# Reading a nanobody interface, swap by swap

Our target is a bacterial Roadblock/LAMTOR2 domain-containing protein: MFQAVLKEVVENTEGGIATLLMDFEGIPVDSYSKPGAAFDITTIGAEFSVVLKSIQRAAEMLDAGNAAEIAIQAEKVTTLIRVVNNSYFVAFSMTPDANIGKARYLLRTKVPVLLKELA

Our starting binder is this nanobody: EVQLVESGGGLVQPGGSLRLSCAASGFTFSDHLMSWVRQAPGKGLEWVAVILPNSGRADYVDSVKGRFTISRDNAKKSLYLQMNSLRAEDTAVYYCARIVVDLEERVFDIYVRGQGTLVTVSS

Folding the sequences together gives this model.
Amino acid sequence: MFQAVLKEVVENTEGGIATLLMDFEGIPVDSYSKPGAAFDITTIGAEFSVVLKSIQRAAEMLDAGNAAEIAIQAEKVTTLIRVVNNSYFVAFSMTPDANIGKARYLLRTKVPVLLKELA
Amino acid sequence: EVQLVESGGGLVQPGGSLRLSCAASGFTFSDHLMSWVRQAPGKGLEWVAVILPNSGRADYVDSVKGRFTISRDNAKKSLYLQMNSLRAEDTAVYYCARIVVDLEERVFDIYVRGQGTLVTVSS
Repeated sequence: MFQAVLKEVVENTEGGIATLLMDFEGIPVDSYSKPGAAFDITTIGAEFSVVLKSIQRAAEMLDAGNAAEIAIQAEKVTTLIRVVNNSYFVAFSMTPDANIGKARYLLRTKVPVLLKELA
Repeated sequence: EVQLVESGGGLVQPGGSLRLSCAASGFTFSDHLMSWVRQAPGKGLEWVAVILPNSGRADYVDSVKGRFTISRDNAKKSLYLQMNSLRAEDTAVYYCARIVVDLEERVFDIYVRGQGTLVTVSS
């Protein structure tokens, strides 16, 4: 199920906070947050779908094809967004000192698992 | 060493205008996509606009289209946001963002590094 995969990504990334599986219309499918997380990723999840649409338009202007992944690296939080398919994406929020390379690897290897369960 | 310094925010009445500026240093400004993002009180970051490095082509979130104009001056290493017809819902801290693109992996890294500039739209 989605919860186990979403939990695994968070728990295997030092500094991981929360994950969210959502469609491009901003409707959440599932999420996982570490106990005691200070914010609710589902509350801001719809804003990620808007960012994705905006970046897809920027990618079109660059003739770069569809964006596969976005990282928003801010002072207090890093959020990684990975496109799962034409309908869904995963957002993964973490502390800024988290190993983003490992986080990218975990998301990229777990996309096929999520695709299988969405089918 | 990379620095993005936002300015031009303030208190303005609904329907008013403001022009935001961002001074950039520590990277080759003319090579990067640049963006404005904002954070309203109690909310996450919202992407507002993006501008291409050389063509000046831009795109906007729907809620600001027709009211906001992003622009850049590569010689001055500066990014701008002209905000007209301001509304209460535009109240936010506005940040300048650098976007790094990996075309082969199709990865877009958005760096929000400045202190931001506060825009308050209130009667």

The site has two neighbouring parts. A target helix presents the hydrophobic residues I55, A59, M61 and L62, and a target strand, around E69 to Q73, offers its backbone for hydrogen bonding. The nanobody's CDR3 loop pairs with that strand and sets F108 and I110 against the hydrophobic surface, while CDR1, CDR2 and framework residue W47 meet the helix.

Residues are numbered sequentially along each chain, without an antibody numbering scheme. Every swap is in the binder, and every mutant is built on and compared with the best design so far. All the structures and binding effects here are computed, and only experiments could confirm them.

## 1. Y111N+V112N

We begin with Y111N+V112N, which is predicted to weaken binding greatly. In the starting CDR3, Y111 lies against target Q73 and hydrogen-bonds to it, while V112 pairs with the Q73 backbone and touches target A74. The two asparagines hardly reach those residues, though binder D109 gains contact with target A71. This end of the strand pairing probably loosens, but we cannot divide the blame between the swaps.

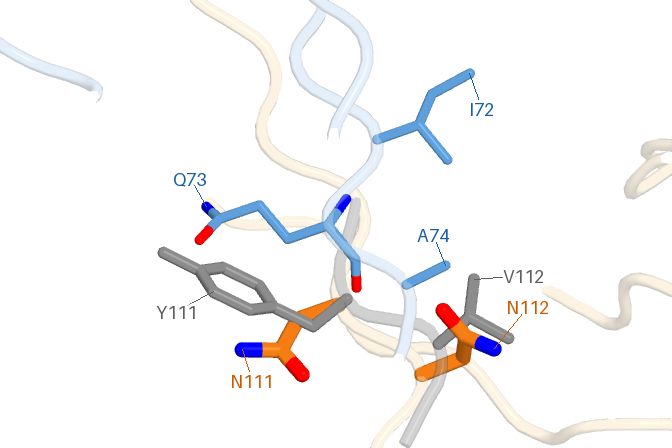
Y111N+V112N beside target I72, Q73 and A74, with old side chains in gray, new ones in orange and target residues in blue. Dashes in these pictures mark polar contacts in a single prediction; the discussion ignores those that don't recur across predictions.

## 2. E105G

E105G leaves predicted binding about the same. This CDR3 glutamate only grazes target A68 and R108, and glycine keeps just the faint contact with A68. The side chain seems to contribute little here, and we stay with the starting design.

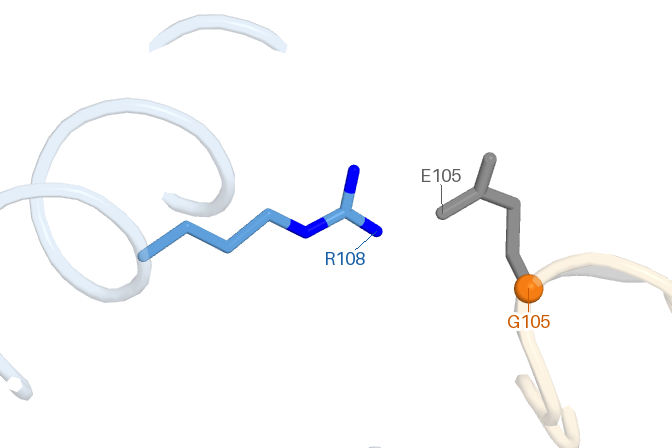
E105G with target R108.

## 3. E105M

With E105M, predicted binding is again essentially unchanged. Methionine brushes the same two target residues as glutamate, and binder R113 picks up a contact with target A74. A hydrophobic side chain apparently finds little to hold at this edge, so the swap is set aside.

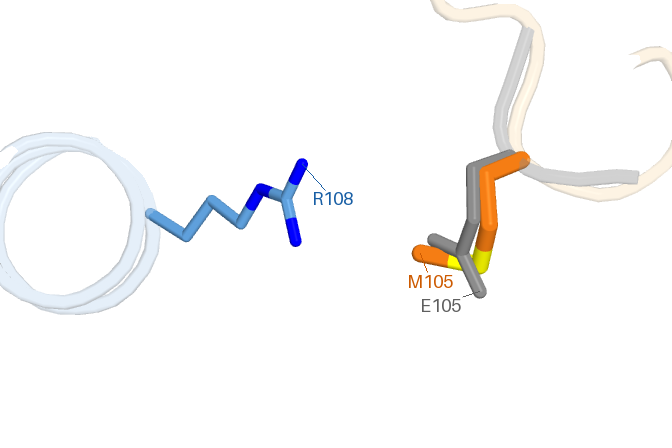
E105M with target R108.

## 4. F108H

F108H is predicted to weaken binding sharply. From the middle of CDR3, phenylalanine nestles among target I55, A59, L62 and A67. Histidine loses L62 but keeps the other three, along with the backbone hydrogen bonds to target E69 and A71. Since so much survives, the likely problem is a smaller, more polar ring in hydrophobic surroundings.

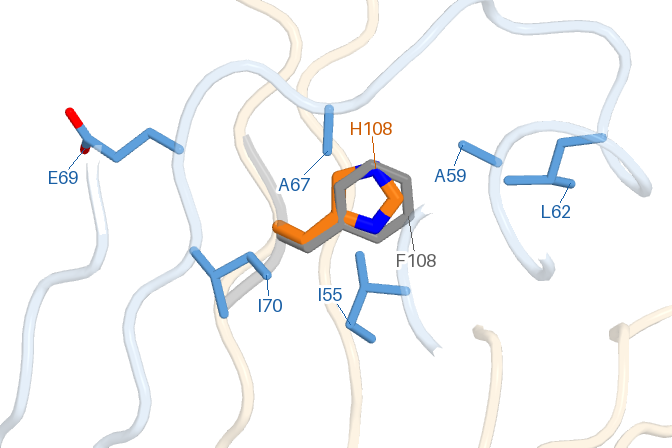
F108H among target I55, A59, L62 and A67.

## 5. V112Y

Next comes V112Y, which is predicted to weaken binding. Tyrosine keeps valine's contact with target A74 and adds target I72, and binder R113 also reaches A74. However, the backbone hydrogen bond to target Q73 disappears. The bulky ring may be buying extra packing at the expense of strand pairing.

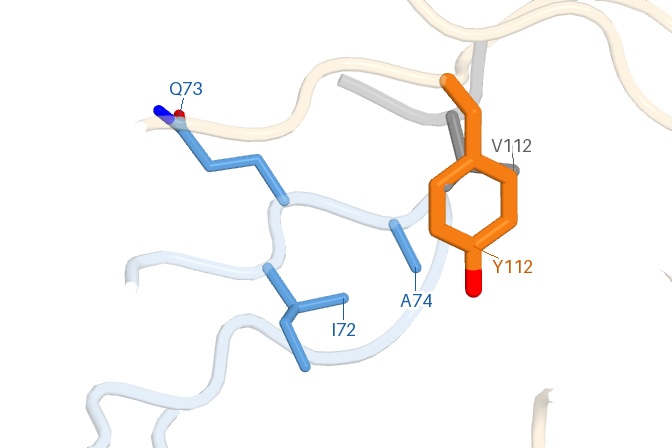
V112Y beside target I72, Q73 and A74.

## 6. F108V

For F108V, the prediction is much weaker binding. The backbone still pairs with the target strand, but of phenylalanine's four packing partners, valine reaches only target I55. A new contact between binder L103 and target A64 does not make up for it. Being hydrophobic appears insufficient here without the size to fill the space.

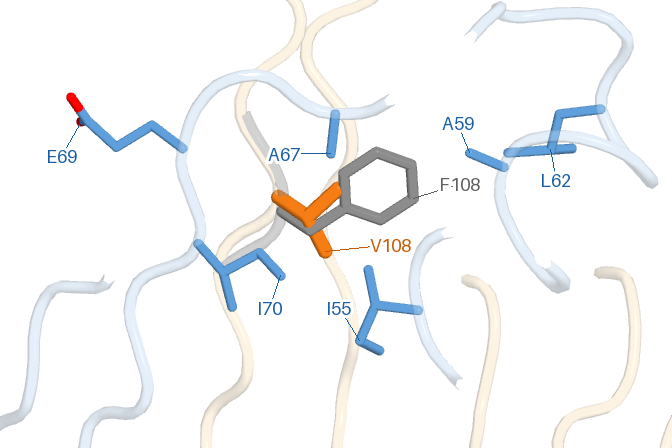
F108V among target I55, A59, L62 and A67.

## 7. R57K

R57K makes no appreciable difference to predicted binding. The binder's R57, in CDR2, rests on target M61, whereas lysine only skims it. That suggests the contact is a minor one. We keep the arginine.

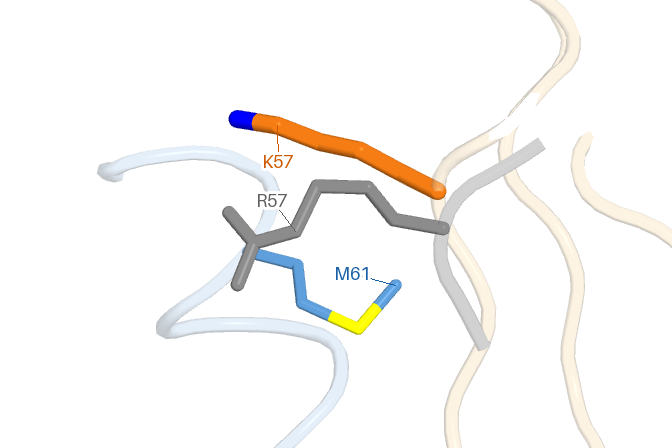
Binder swap R57K with target M61.

## 8. D59Q+F108V

The pair D59Q+F108V is predicted to weaken binding greatly. In CDR2, glutamine still touches target M61 but gives up aspartate's salt bridge to the target's R57. V108 again packs only against target I55. Because F108V is so damaging alone, we learn little about what the salt bridge is worth.

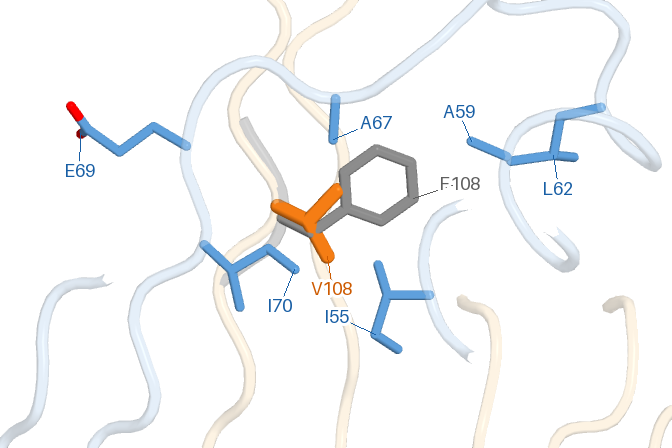
The F108V swap of this mutant, with target I55, A59, L62 and A67.

## 9. L33G+I110M

L33G+I110M is also predicted to weaken binding by a wide margin. Glycine removes the CDR1 contact with target L62. At 110, methionine keeps the backbone pairing and target I55 and I72 but loses I70, and binder Y111 loses its hydrogen bond to target Q73. New contacts appear, including a salt bridge from binder D62 to target R57. Lost hydrophobic packing plausibly outweighs them, though neither swap is tested alone.

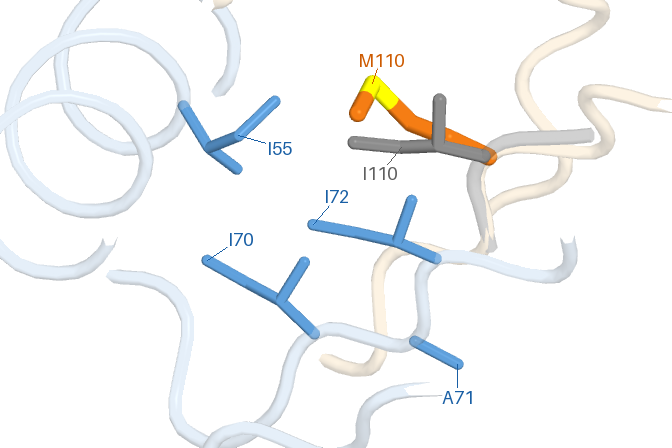
The I110M swap of this mutant, with target I55, I70, A71 and I72.

## 10. D59S+Y111A

Weaker binding is predicted for D59S+Y111A. Serine stays against target M61 without the salt bridge to target R57, and alanine gives up tyrosine's hydrogen bond and most of its contact with target Q73. Either loss, or both, could account for the result.

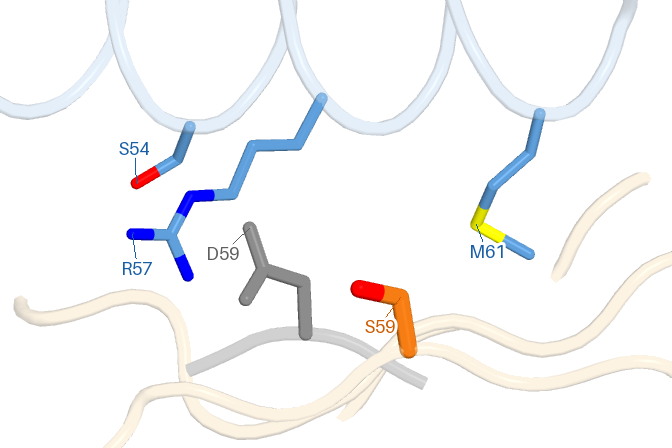
The D59S swap of this mutant, with target S54, R57 and M61.

## 11. R57M

Predicted binding holds steady with R57M. Methionine lies against target M61 as arginine does, and binder R113 gains contact with target A74. The positive charge at binder position 57 therefore looks dispensable, but removing it offers no advantage, and the swap is not kept.

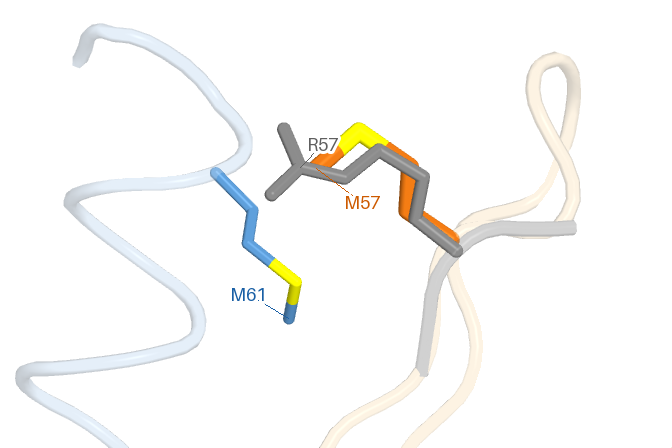
Binder swap R57M with target M61.

## 12. A58Y+I110Y

A58Y+I110Y is predicted to weaken binding severely. Binder position 58, in CDR2, has only a glancing contact with target M61 before and after. Y110 retains isoleucine's partners, target I55, I70 and I72, and its backbone hydrogen bonds. The contacts do not explain this result. Crowding by either large ring is one possibility.

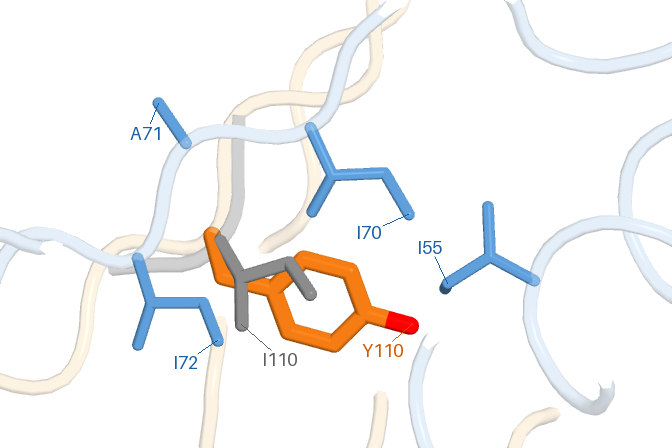
The I110Y swap of this mutant, with target I55, I70, A71 and I72.

## 13. R106K+Y111M

R106K+Y111M comes out about even in predicted binding. Lysine loses arginine's hydrogen bond to the backbone of target N66 and its packing against A68, yet still touches A67 and pairs with the A68 and E69 backbone. Methionine lies on target Q73 without tyrosine's hydrogen bond. These two CDR3 side-chain hydrogen bonds seem expendable while the backbone pairing holds. The starting sequence remains the best design so far.

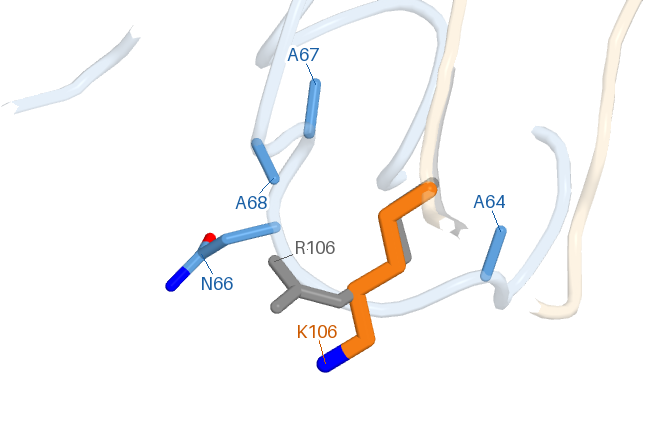
The R106K swap of this mutant, with target A64, N66, A67 and A68.

## 14. L33M+F108Y

L33M+F108Y is predicted to strengthen binding, and it becomes the best design so far. Binder position 33 trades target L62 for target A58. Y108 also leaves L62, while keeping target I55, A59 and A67 and the backbone pairing.

Notice that histidine at 108 has those same partners and fares badly, so the list of contacts cannot be the whole explanation. Tyrosine preserves the six-membered aromatic ring, which may fill the space better. From this mutant alone we cannot credit either swap, and both go forward.

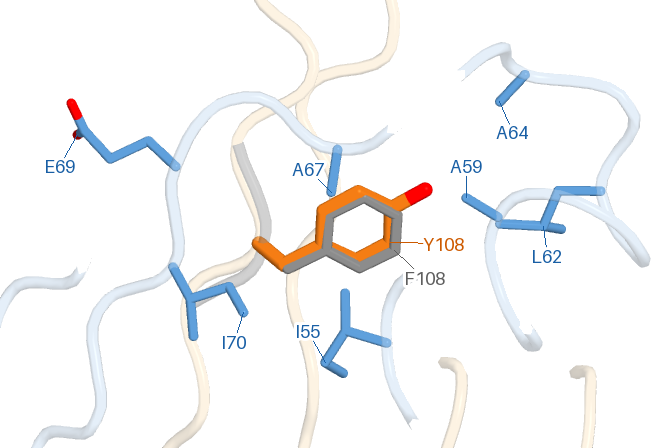
The F108Y swap of this mutant, with target I55, A59, L62, A64 and A67.

## 15. D109N

Adding D109N is predicted to strengthen binding further. In CDR3, aspartate's salt bridge to target R104 becomes a hydrogen bond from neutral asparagine. Elsewhere, binder W47 and D59 both gain hydrogen bonds to target S54, and binder E105 forms a salt bridge with target R108. The benefit may come from the wider interface settling more favorably. The best design so far now carries L33M+F108Y+D109N.

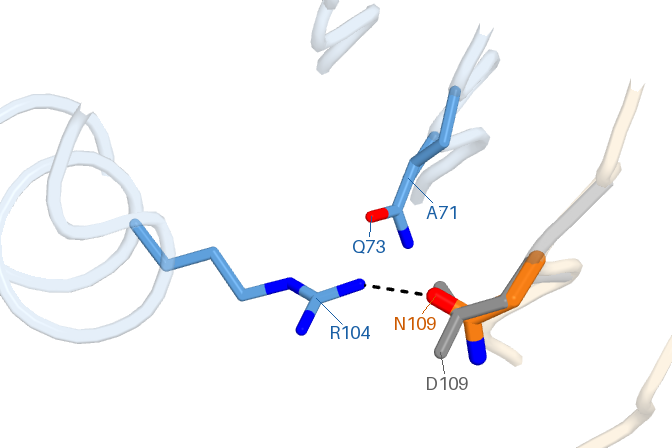
D109N with target A71, Q73 and R104.

## 16. Y108F

Y108F, which restores the original ring, is predicted to weaken binding greatly. F108 and binder M33 both make contact with target L62, but the hydrogen bonds from binder W47 and D59 to target S54 vanish. This single swap shows that the tyrosine hydroxyl matters to the prediction in this background, perhaps by influencing how the nanobody sits on the helix. We keep Y108.

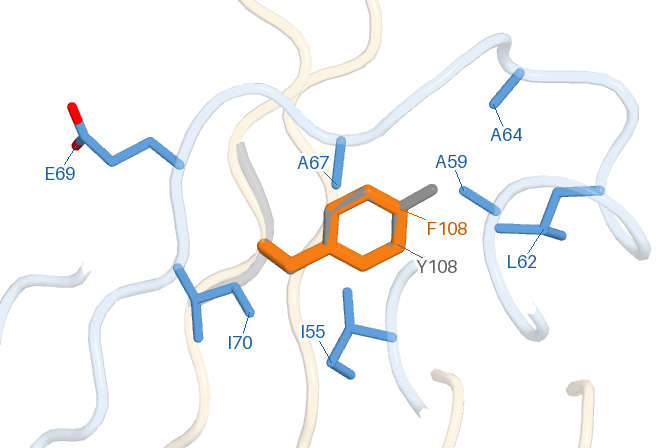
Y108F among target I55, A59, L62, A64 and A67.

## 17. R106G+Y108F

Much weaker binding is likewise predicted for R106G+Y108F. Glycine maintains the backbone pairing but loses arginine's hydrogen bond to target N66 and its packing against A67 and A68. Both hydrogen bonds to target S54 disappear again. Since Y108F causes a large drop by itself, the cost of the glycine remains unclear.

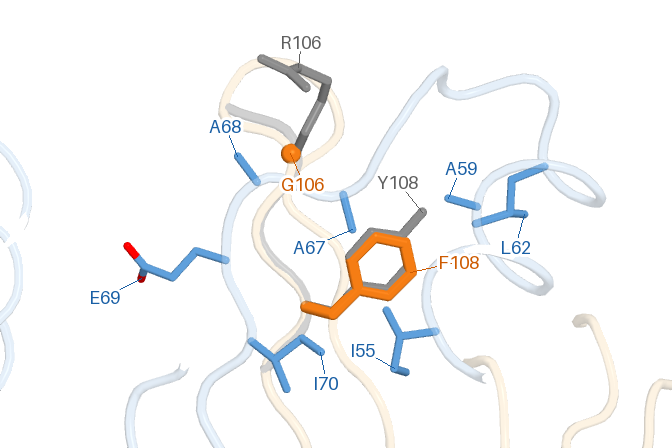
R106G+Y108F with target I55, A59, L62, A67, A68 and E69.

## 18. V50T+I99D

V50T+I99D is predicted to weaken binding drastically. Beforehand, V50 in CDR2 and I99 in CDR3 make only light contact with target S54 and I55, respectively. The mutant cannot be placed reliably on the target, so we have no new contacts to read. Polar groups, especially a charge, may disturb hydrophobic packing that supports the binding loops.

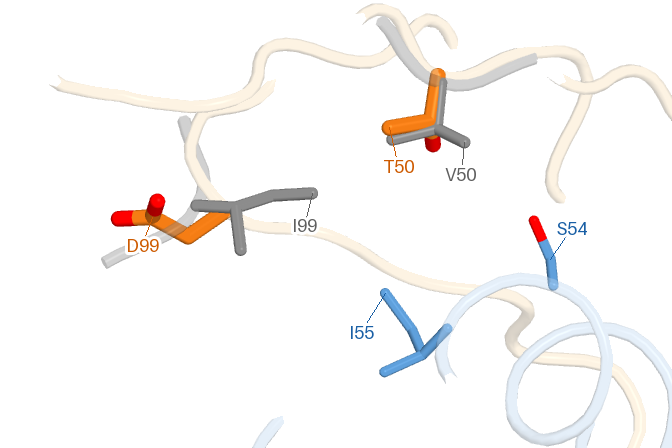
V50T+I99D laid onto the earlier design's pose, with target S54 and I55.

## What this target wants

The best design overall is mutant 15, carrying L33M+F108Y+D109N. It is predicted to bind much more strongly than the start, and its interface is modelled with confidence.

Here is its sequence: EVQLVESGGGLVQPGGSLRLSCAASGFTFSDHMMSWVRQAPGKGLEWVAVILPNSGRADYVDSVKGRFTISRDNAKKSLYLQMNSLRAEDTAVYYCARIVVDLEERVYNIYVRGQGTLVTVSS

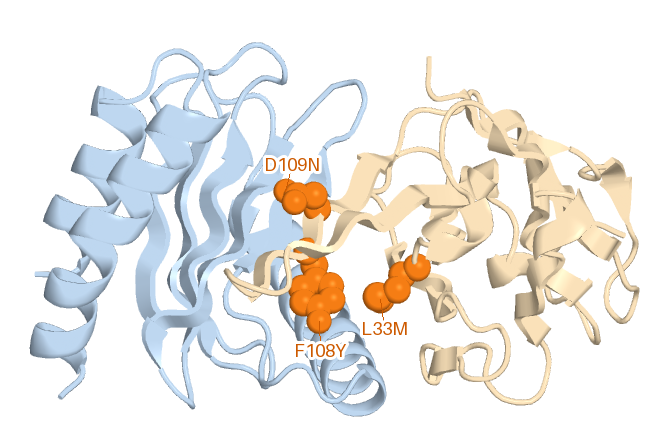
The final complex, with the target in pale blue, the binder in pale orange and side chains that differ from the start as orange spheres.

The predictions favor a CDR3 whose backbone, from binder position 106 to 112, pairs with target A68 through Q73. Along that stretch they favor a large aromatic at 108 against the target helix, with tyrosine the best of those tried, and neutral asparagine over aspartate at 109, facing target R104. Branched hydrophobic residues at 110 and 112 look worth keeping, as does a sizeable side chain at 111, although the evidence for 110 and 111 comes only from paired swaps.

On the helix, the favored design uses binder W47 and L52 for packing, W47 and D59 for hydrogen bonds to target S54, and D59 for a salt bridge to target R57. It carries M33, whose separate contribution is unknown. Binder positions 57 and 105 tolerate change, at least in the starting design.

The predictions argue against a smaller side chain at 108, a bulky ring at 112, and making 50 and 99 polar together. Above all, they favor side chains that fit the target's hydrophobic surface while leaving the strand pairing intact.